User: The target is the small subunit of exodeoxyribonuclease 7 from Microbacteriaceae. What is its binding site like for this 70-residue minibinder?

Target sequence: MVPVTTTPSDSPAASADSAPDVSSLSYEQARDELVRVVAELEQGGSTLERSLALWERGEALARRCEEWLMGARERLEAARRQVTAE

Starting binder: MSPELMLHYRFTRVFYAVALRLAKERGLEEEVRRRFEDILRRFEEAESDREFIRAFHEALRIVRELMAKR

A model of the two together, with the target as the first chain:
Amino acid sequence: MVPVTTTPSDSPAASADSAPDVSSLSYEQARDELVRVVAELEQGGSTLERSLALWERGEALARRCEEWLMGARERLEAARRQVTAE
Amino acid sequence: MSPELMLHYRFTRVFYAVALRLAKERGLEEEVRRRFEDILRRFEEAESDREFIRAFHEALRIVRELMAKR
Repeated sequence: MVPVTTTPSDSPAASADSAPDVSSLSYEQARDELVRVVAELEQGGSTLERSLALWERGEALARRCEEWLMGARERLEAARRQVTAE
Repeated sequence: MSPELMLHYRFTRVFYAVALRLAKERGLEEEVRRRFEDILRRFEEAESDREFIRAFHEALRIVRELMAKR
């Protein structure tokens, strides 16, 4: 008879199943998540601490979207000269 | 102005409320309100995406200053 030593602490503690790094998101994923961040803040039920965490995430998401908008224009122009001019 | 910058604008407006809550706890509410209202005016008056993005980054700076102050 084998003693059972299973602690159910096999981490369903998913509370900080940290959101994926913003730099890994596609533009559409970042945009969709930013919409959700805005909606959650609009509900107004968040603590100040939660709201500041949402702000930090939203700032990264917004900068990610900005990179796609502004950098895509400039990088597309540069890439056309350097990468695919063949 | 591109539609994606409208999302930046909406985010900034929502975050104005958060910034005011933080400023209220630190006794800086009037200063922060005035600075954010100036930023919102600059959004409306921006003639280029660059001017818009510059104002957006200033809004981010205000929040960082609030978080750094004790």

Expert: The site is mostly helical. The target offers nonpolar surface at Leu34, Val38, Leu41, Leu48, Leu52 and Trp55, along with charged residues such as Glu42, Glu59, Glu66 and Arg73. The binder meets it with helices 1 and 3. All structures and outcomes here are computed predictions, not measurements.

User: What does F15W do to the starting design?

Expert: It is predicted to weaken binding. Phe15, on binder helix 1, rests against target Trp55. The variant cannot be placed reliably, so its contacts are unknown, but the larger ring may crowd that spot.

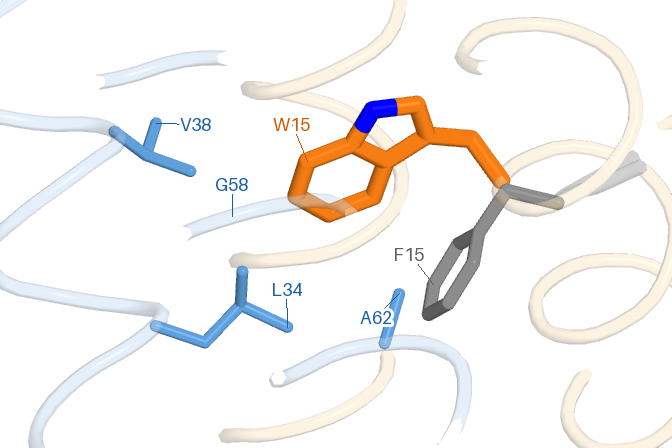
F15W, with the old binder laid onto the new pose, the old side chain gray, the new one orange, and target Leu34, Val38, Gly58 and Ala62 blue. Only one of the repeated predictions is pictured each time, with dashes for its possible hydrogen bonds; the description keeps to bonds found in a majority of the models.

User: What about D49W, on helix 3?

Expert: Predicted affinity decreases relative to the start. Binder Asp49 forms a salt bridge with target Arg73, which neutral tryptophan cannot do. That loss is a plausible cause, although the variant's binding arrangement is uncertain.

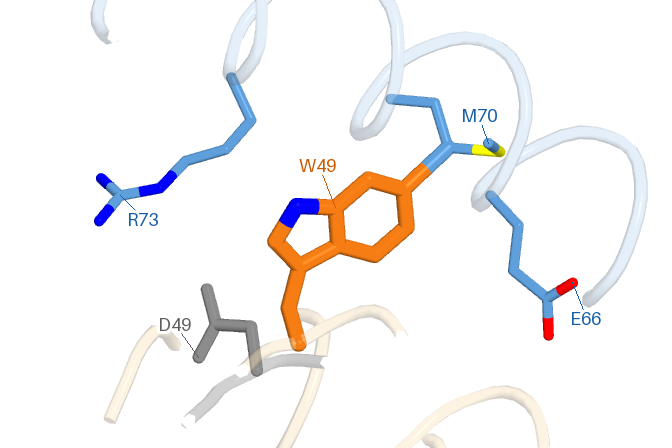
D49W, with target Glu66, Met70 and Arg73.

User: How does L7K compare with the start?

Expert: This mutation is predicted to weaken binding. Leu7, on binder helix 1, lies against target Arg31, Leu34 and Val35. No dependable structure emerges with lysine, but a positive charge probably sits poorly between nonpolar side chains and an arginine.

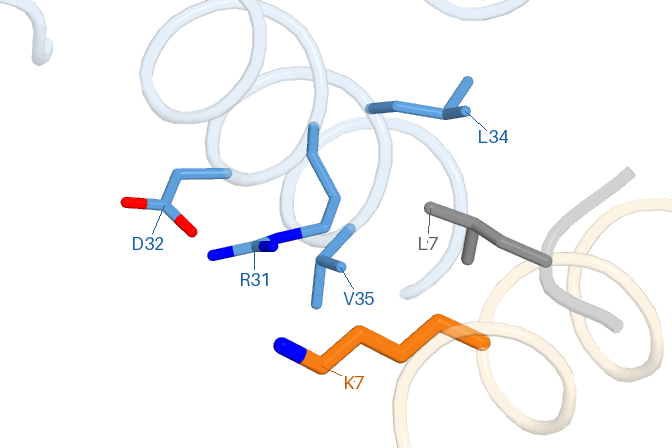
L7K, with target Arg31, Asp32, Leu34 and Val35.

User: And R21W, further along helix 1?

Expert: Predicted affinity falls. Binder Arg21 hydrogen-bonds to the backbone of target Ser46, in a loop, and touches target Leu48. Where the tryptophan would sit is unresolved, though its rigid ring may be unable to match arginine's flexible reach.

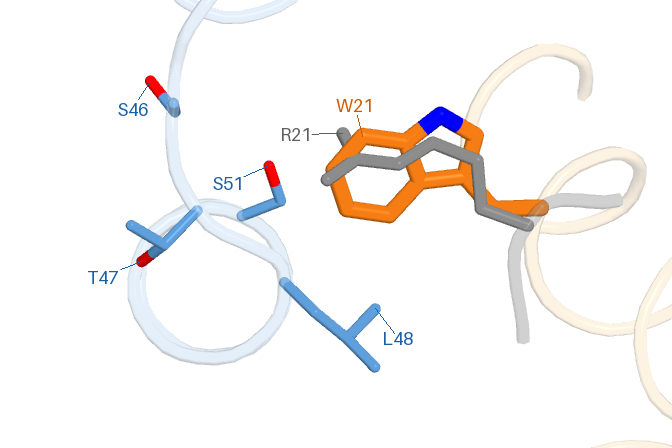
R21W, with target Ser46, Thr47, Leu48 and Ser51.

User: What happens with V14W?

Expert: It is predicted to weaken binding, so the start remains the best design so far. Val14, on binder helix 1, fits against target Leu41 and Glu42. Tryptophan may be too large there, but the modelled complex is too uncertain to show it.

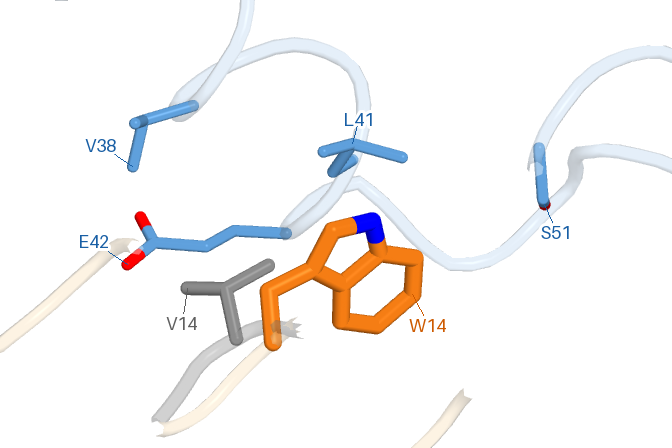
V14W, with target Val38, Leu41, Glu42 and Ser51.

User: What does F15S do?

Expert: Predicted affinity increases greatly, and this variant becomes the best design so far. Where binder Phe15 only leans on target Trp55, Ser15 both touches it and hydrogen-bonds to it. Tryptophan is largely nonpolar, but its ring NH can donate a hydrogen bond. A small hydroxyl-bearing residue may satisfy that group while letting the helices settle together, which would also fit the result for bulky F15W.

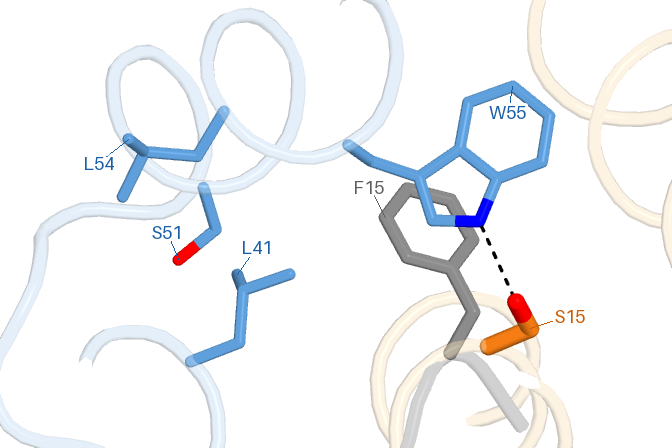
F15S, with target Leu41, Ser51, Leu54 and Trp55.

User: With Ser15 in place, what about R26F?

Expert: It is predicted to strengthen binding, so the best design so far now carries F15S and R26F. Neither arginine nor phenylalanine makes lasting contact with the target from this helix 1 position, so the contacts do not explain the gain.

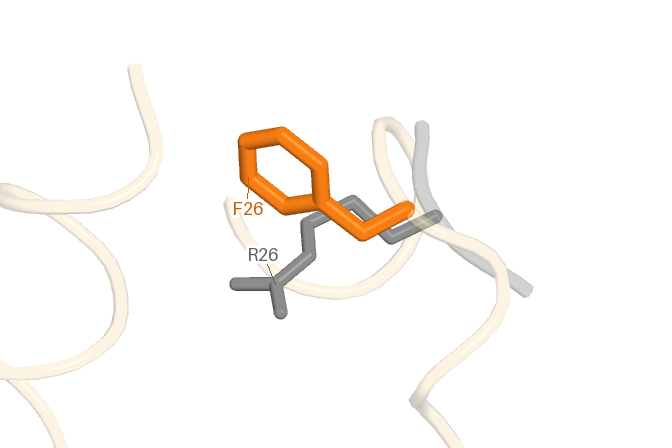
R26F, with no target residue near enough to draw.

User: How does adding L60F turn out?

Expert: Predicted affinity is about the same, and Leu60 stays. On binder helix 3, the leucine touches target Trp55 and Glu59, and phenylalanine also reaches Arg63. Elsewhere, binder Asp49 gains packing against target Arg73, while binder Phe56 loses target Ala62. These changes may offset each other.

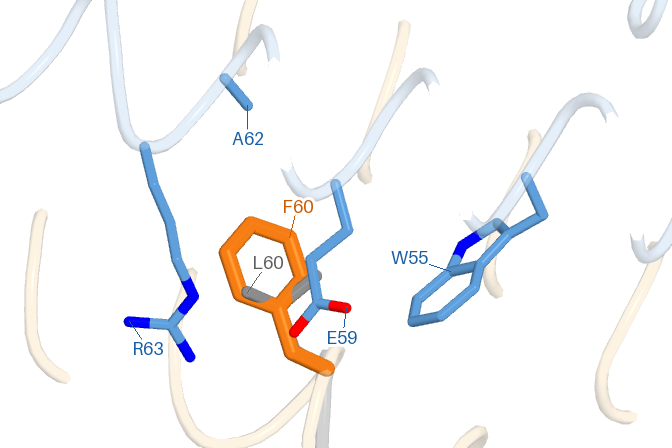
L60F, with target Trp55, Glu59, Ala62 and Arg63.

User: And V63A, a turn along the same helix?

Expert: The mutation is predicted to weaken binding and is dropped. Alanine touches target Trp55, as valine does, but offers less nonpolar surface to cover the ring, which may explain the decline. Binder Arg64 also loses a salt bridge with target Glu56.

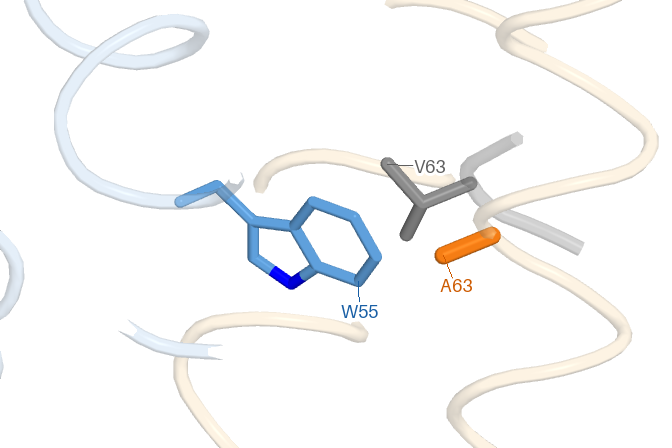
V63A, with target Trp55.

User: What is the effect of S15V?

Expert: Predicted affinity decreases sharply, so Ser15 is retained. Valine rests on target Trp55 but cannot make serine's hydrogen bond. Although binder Phe11 gains contact with target Ala62, binder Leu60 loses target Trp55, and binder Arg64 and Met67 both lose target Glu56. Being smaller than phenylalanine seems insufficient: the position apparently needs serine's hydroxyl, its very small size, or both.

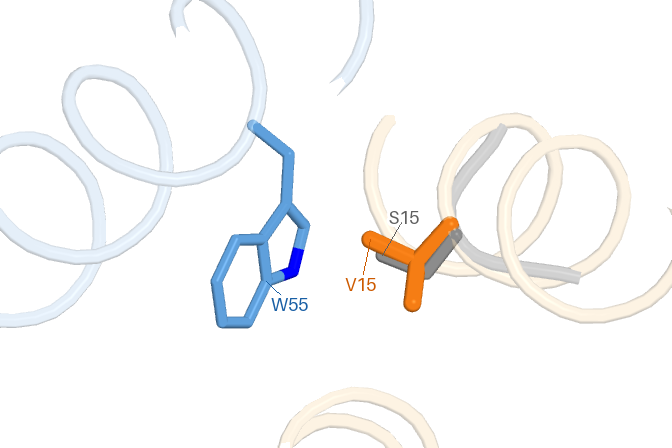
S15V, with target Trp55.

User: What about E4R, near the beginning of helix 1?

Expert: Predicted affinity is essentially unchanged, and the mutation is not kept. Binder Glu4 hydrogen-bonds to target Tyr27, whereas arginine lies against target Leu69. Binder Arg64 also ends up near the like charge of target Arg63 and loses its bridge to target Glu56. This suggests that neither the hydrogen bond nor that bridge is decisive.

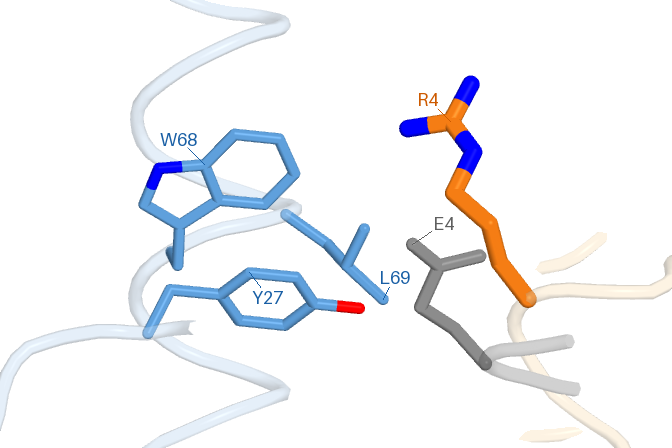
E4R, with target Tyr27, Trp68 and Leu69.

User: How does F11W fare?

Expert: It is predicted to weaken binding, so Phe11 stays. From binder helix 1, the phenylalanine nestles among target Leu34, Val38, Trp55, Gly58 and Glu59, where the glycine leaves room for a ring. Tryptophan keeps these partners and adds Ala62. Binder Val18 also meets target Trp55, while binder Arg64 loses its bridge to target Glu56. More contact need not mean a better fit, and the larger ring may strain the packing.

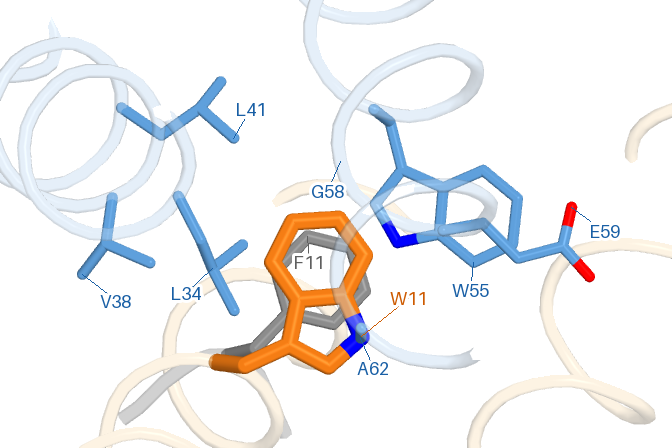
F11W, with target Leu34, Val38, Leu41, Trp55, Gly58, Glu59 and Ala62.

User: What does V14W do now that the binder carries F15S and R26F?

Expert: Predicted affinity drops steeply, and Val14 is kept. Valine touches target Leu41 and Glu42, whereas tryptophan keeps Leu41, leaves Glu42 and extends to Ser51 and Trp55. It may intrude where neighbouring binder Ser15 meets the target. The decline in both backgrounds suggests limited room here.

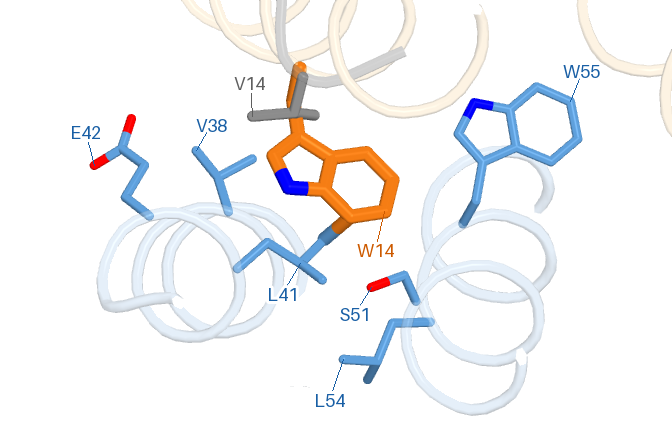
V14W, with target Val38, Leu41, Glu42, Ser51, Leu54 and Trp55.

User: And I53F, on helix 3?

Expert: It is predicted to strengthen binding and joins F15S and R26F in the best design so far. Binder Ile53 touches target Glu66, and phenylalanine keeps that contact while reaching target Met70. Binder His8 also gains packing against target Ala62. Methionine's flexible, sulfur-containing side chain pairs well with aromatic rings, so the longer reach plausibly accounts for the gain.

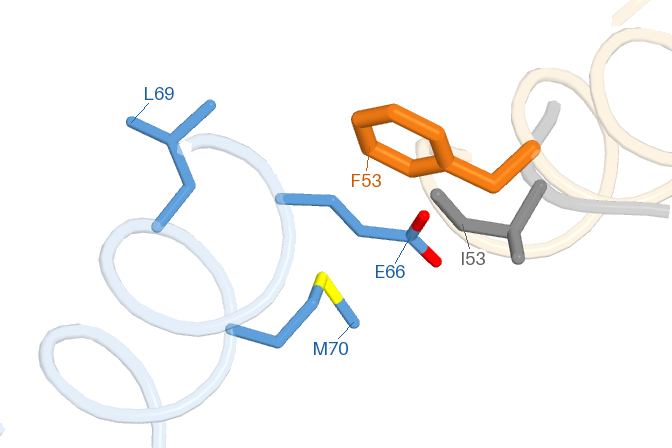
I53F, with target Edge residues Glu66, Leu69 and Met70.

User: What happens when H57D is added to that design?

Expert: Predicted affinity holds about level, so His57 stays. On binder helix 3, the histidine touches and hydrogen-bonds to target Glu66. Aspartate instead forms a salt bridge with target Arg63, and one polar interaction seems to substitute for the other.

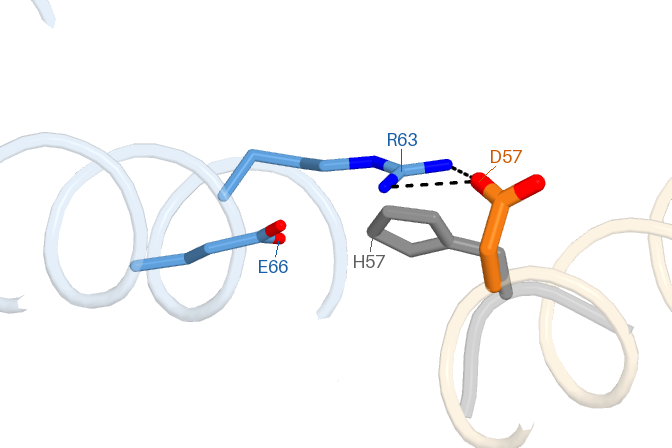
H57D, with target Arg63 and Glu66.

User: What about L60N?

Expert: Binding is predicted to be much the same, and the mutation is not carried forward. In the best design so far, binder Leu60 touches target Trp55, Glu59 and Arg63, and asparagine keeps all but Arg63. With phenylalanine also tolerated, this position appears undemanding about size and polarity.

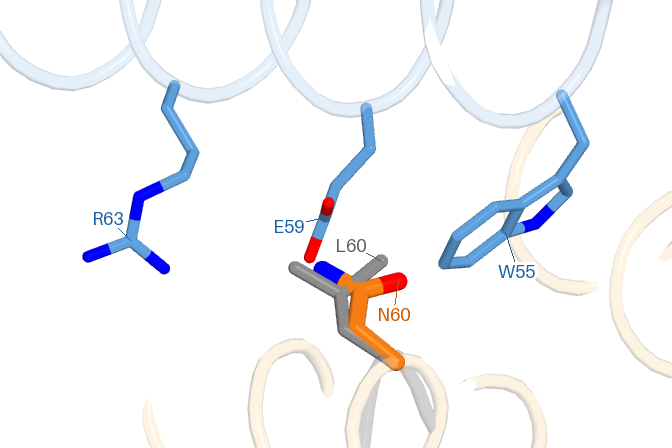
L60N, with target Trp55, Glu59 and Arg63.

User: How does V63F compare?

Expert: There is no clear change in predicted affinity, so Val63 stays. Phenylalanine keeps valine's contact with target Trp55 and adds Leu52, while binder Val18 meets target Ser51. Taken with V63A, this suggests that valine supplies enough nonpolar bulk and more adds little.

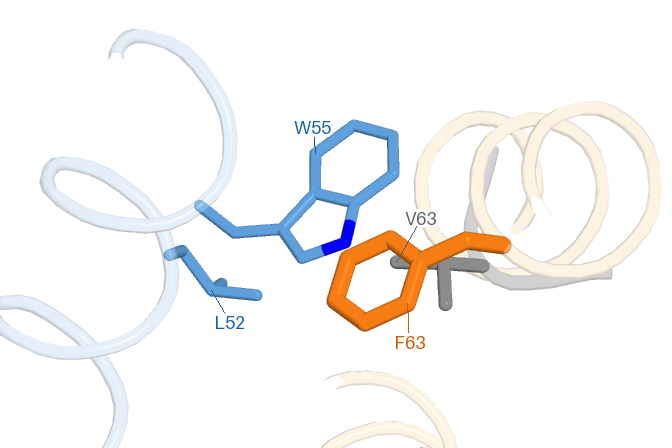
V63F, with target Leu52 and Trp55.

User: Which design is best overall?

Expert: It is the variant carrying F15S, R26F and I53F. Its predicted affinity is far higher than that of the start, and its interface is modelled with confidence.

Final binder: MSPELMLHYRFTRVSYAVALRLAKEFGLEEEVRRRFEDILRRFEEAESDREFFRAFHEALRIVRELMAKR

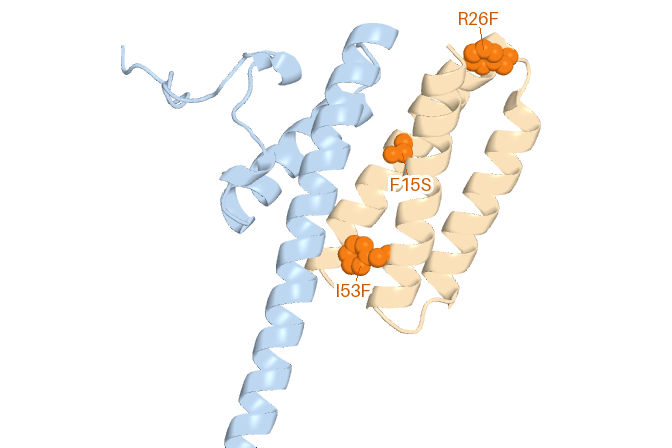
The whole final complex, with the target pale blue, the binder pale orange and the side chains that differ from the start as orange spheres.

User: What does this target want from a binder?

Expert: The predictions favor a close fit around target Trp55, above all a small hydrogen-bonding serine at binder position 15. Along helix 1, they favor nonpolar Leu7, Phe11 and compact Val14 against the target surface running from Leu34 to Leu41. On helix 3, they favor aromatic Phe53 reaching target Met70, and at least valine's bulk at position 63. Binder Phe26 is also preferred, for reasons the contacts leave open.

Polar anchors appear useful too, with binder Arg21 at the backbone of target Ser46 and binder Asp49 paired with target Arg73, although each is compared only with tryptophan. Binder positions 4, 57 and 60 tolerate the alternatives tried.

In the binder, the predictions argue against tryptophan at 11, 14, 15, 21 or 49, phenylalanine or valine at 15, lysine at 7 and alanine at 63. They favor added bulk at the interface only where there seems to be both room and a suitable partner.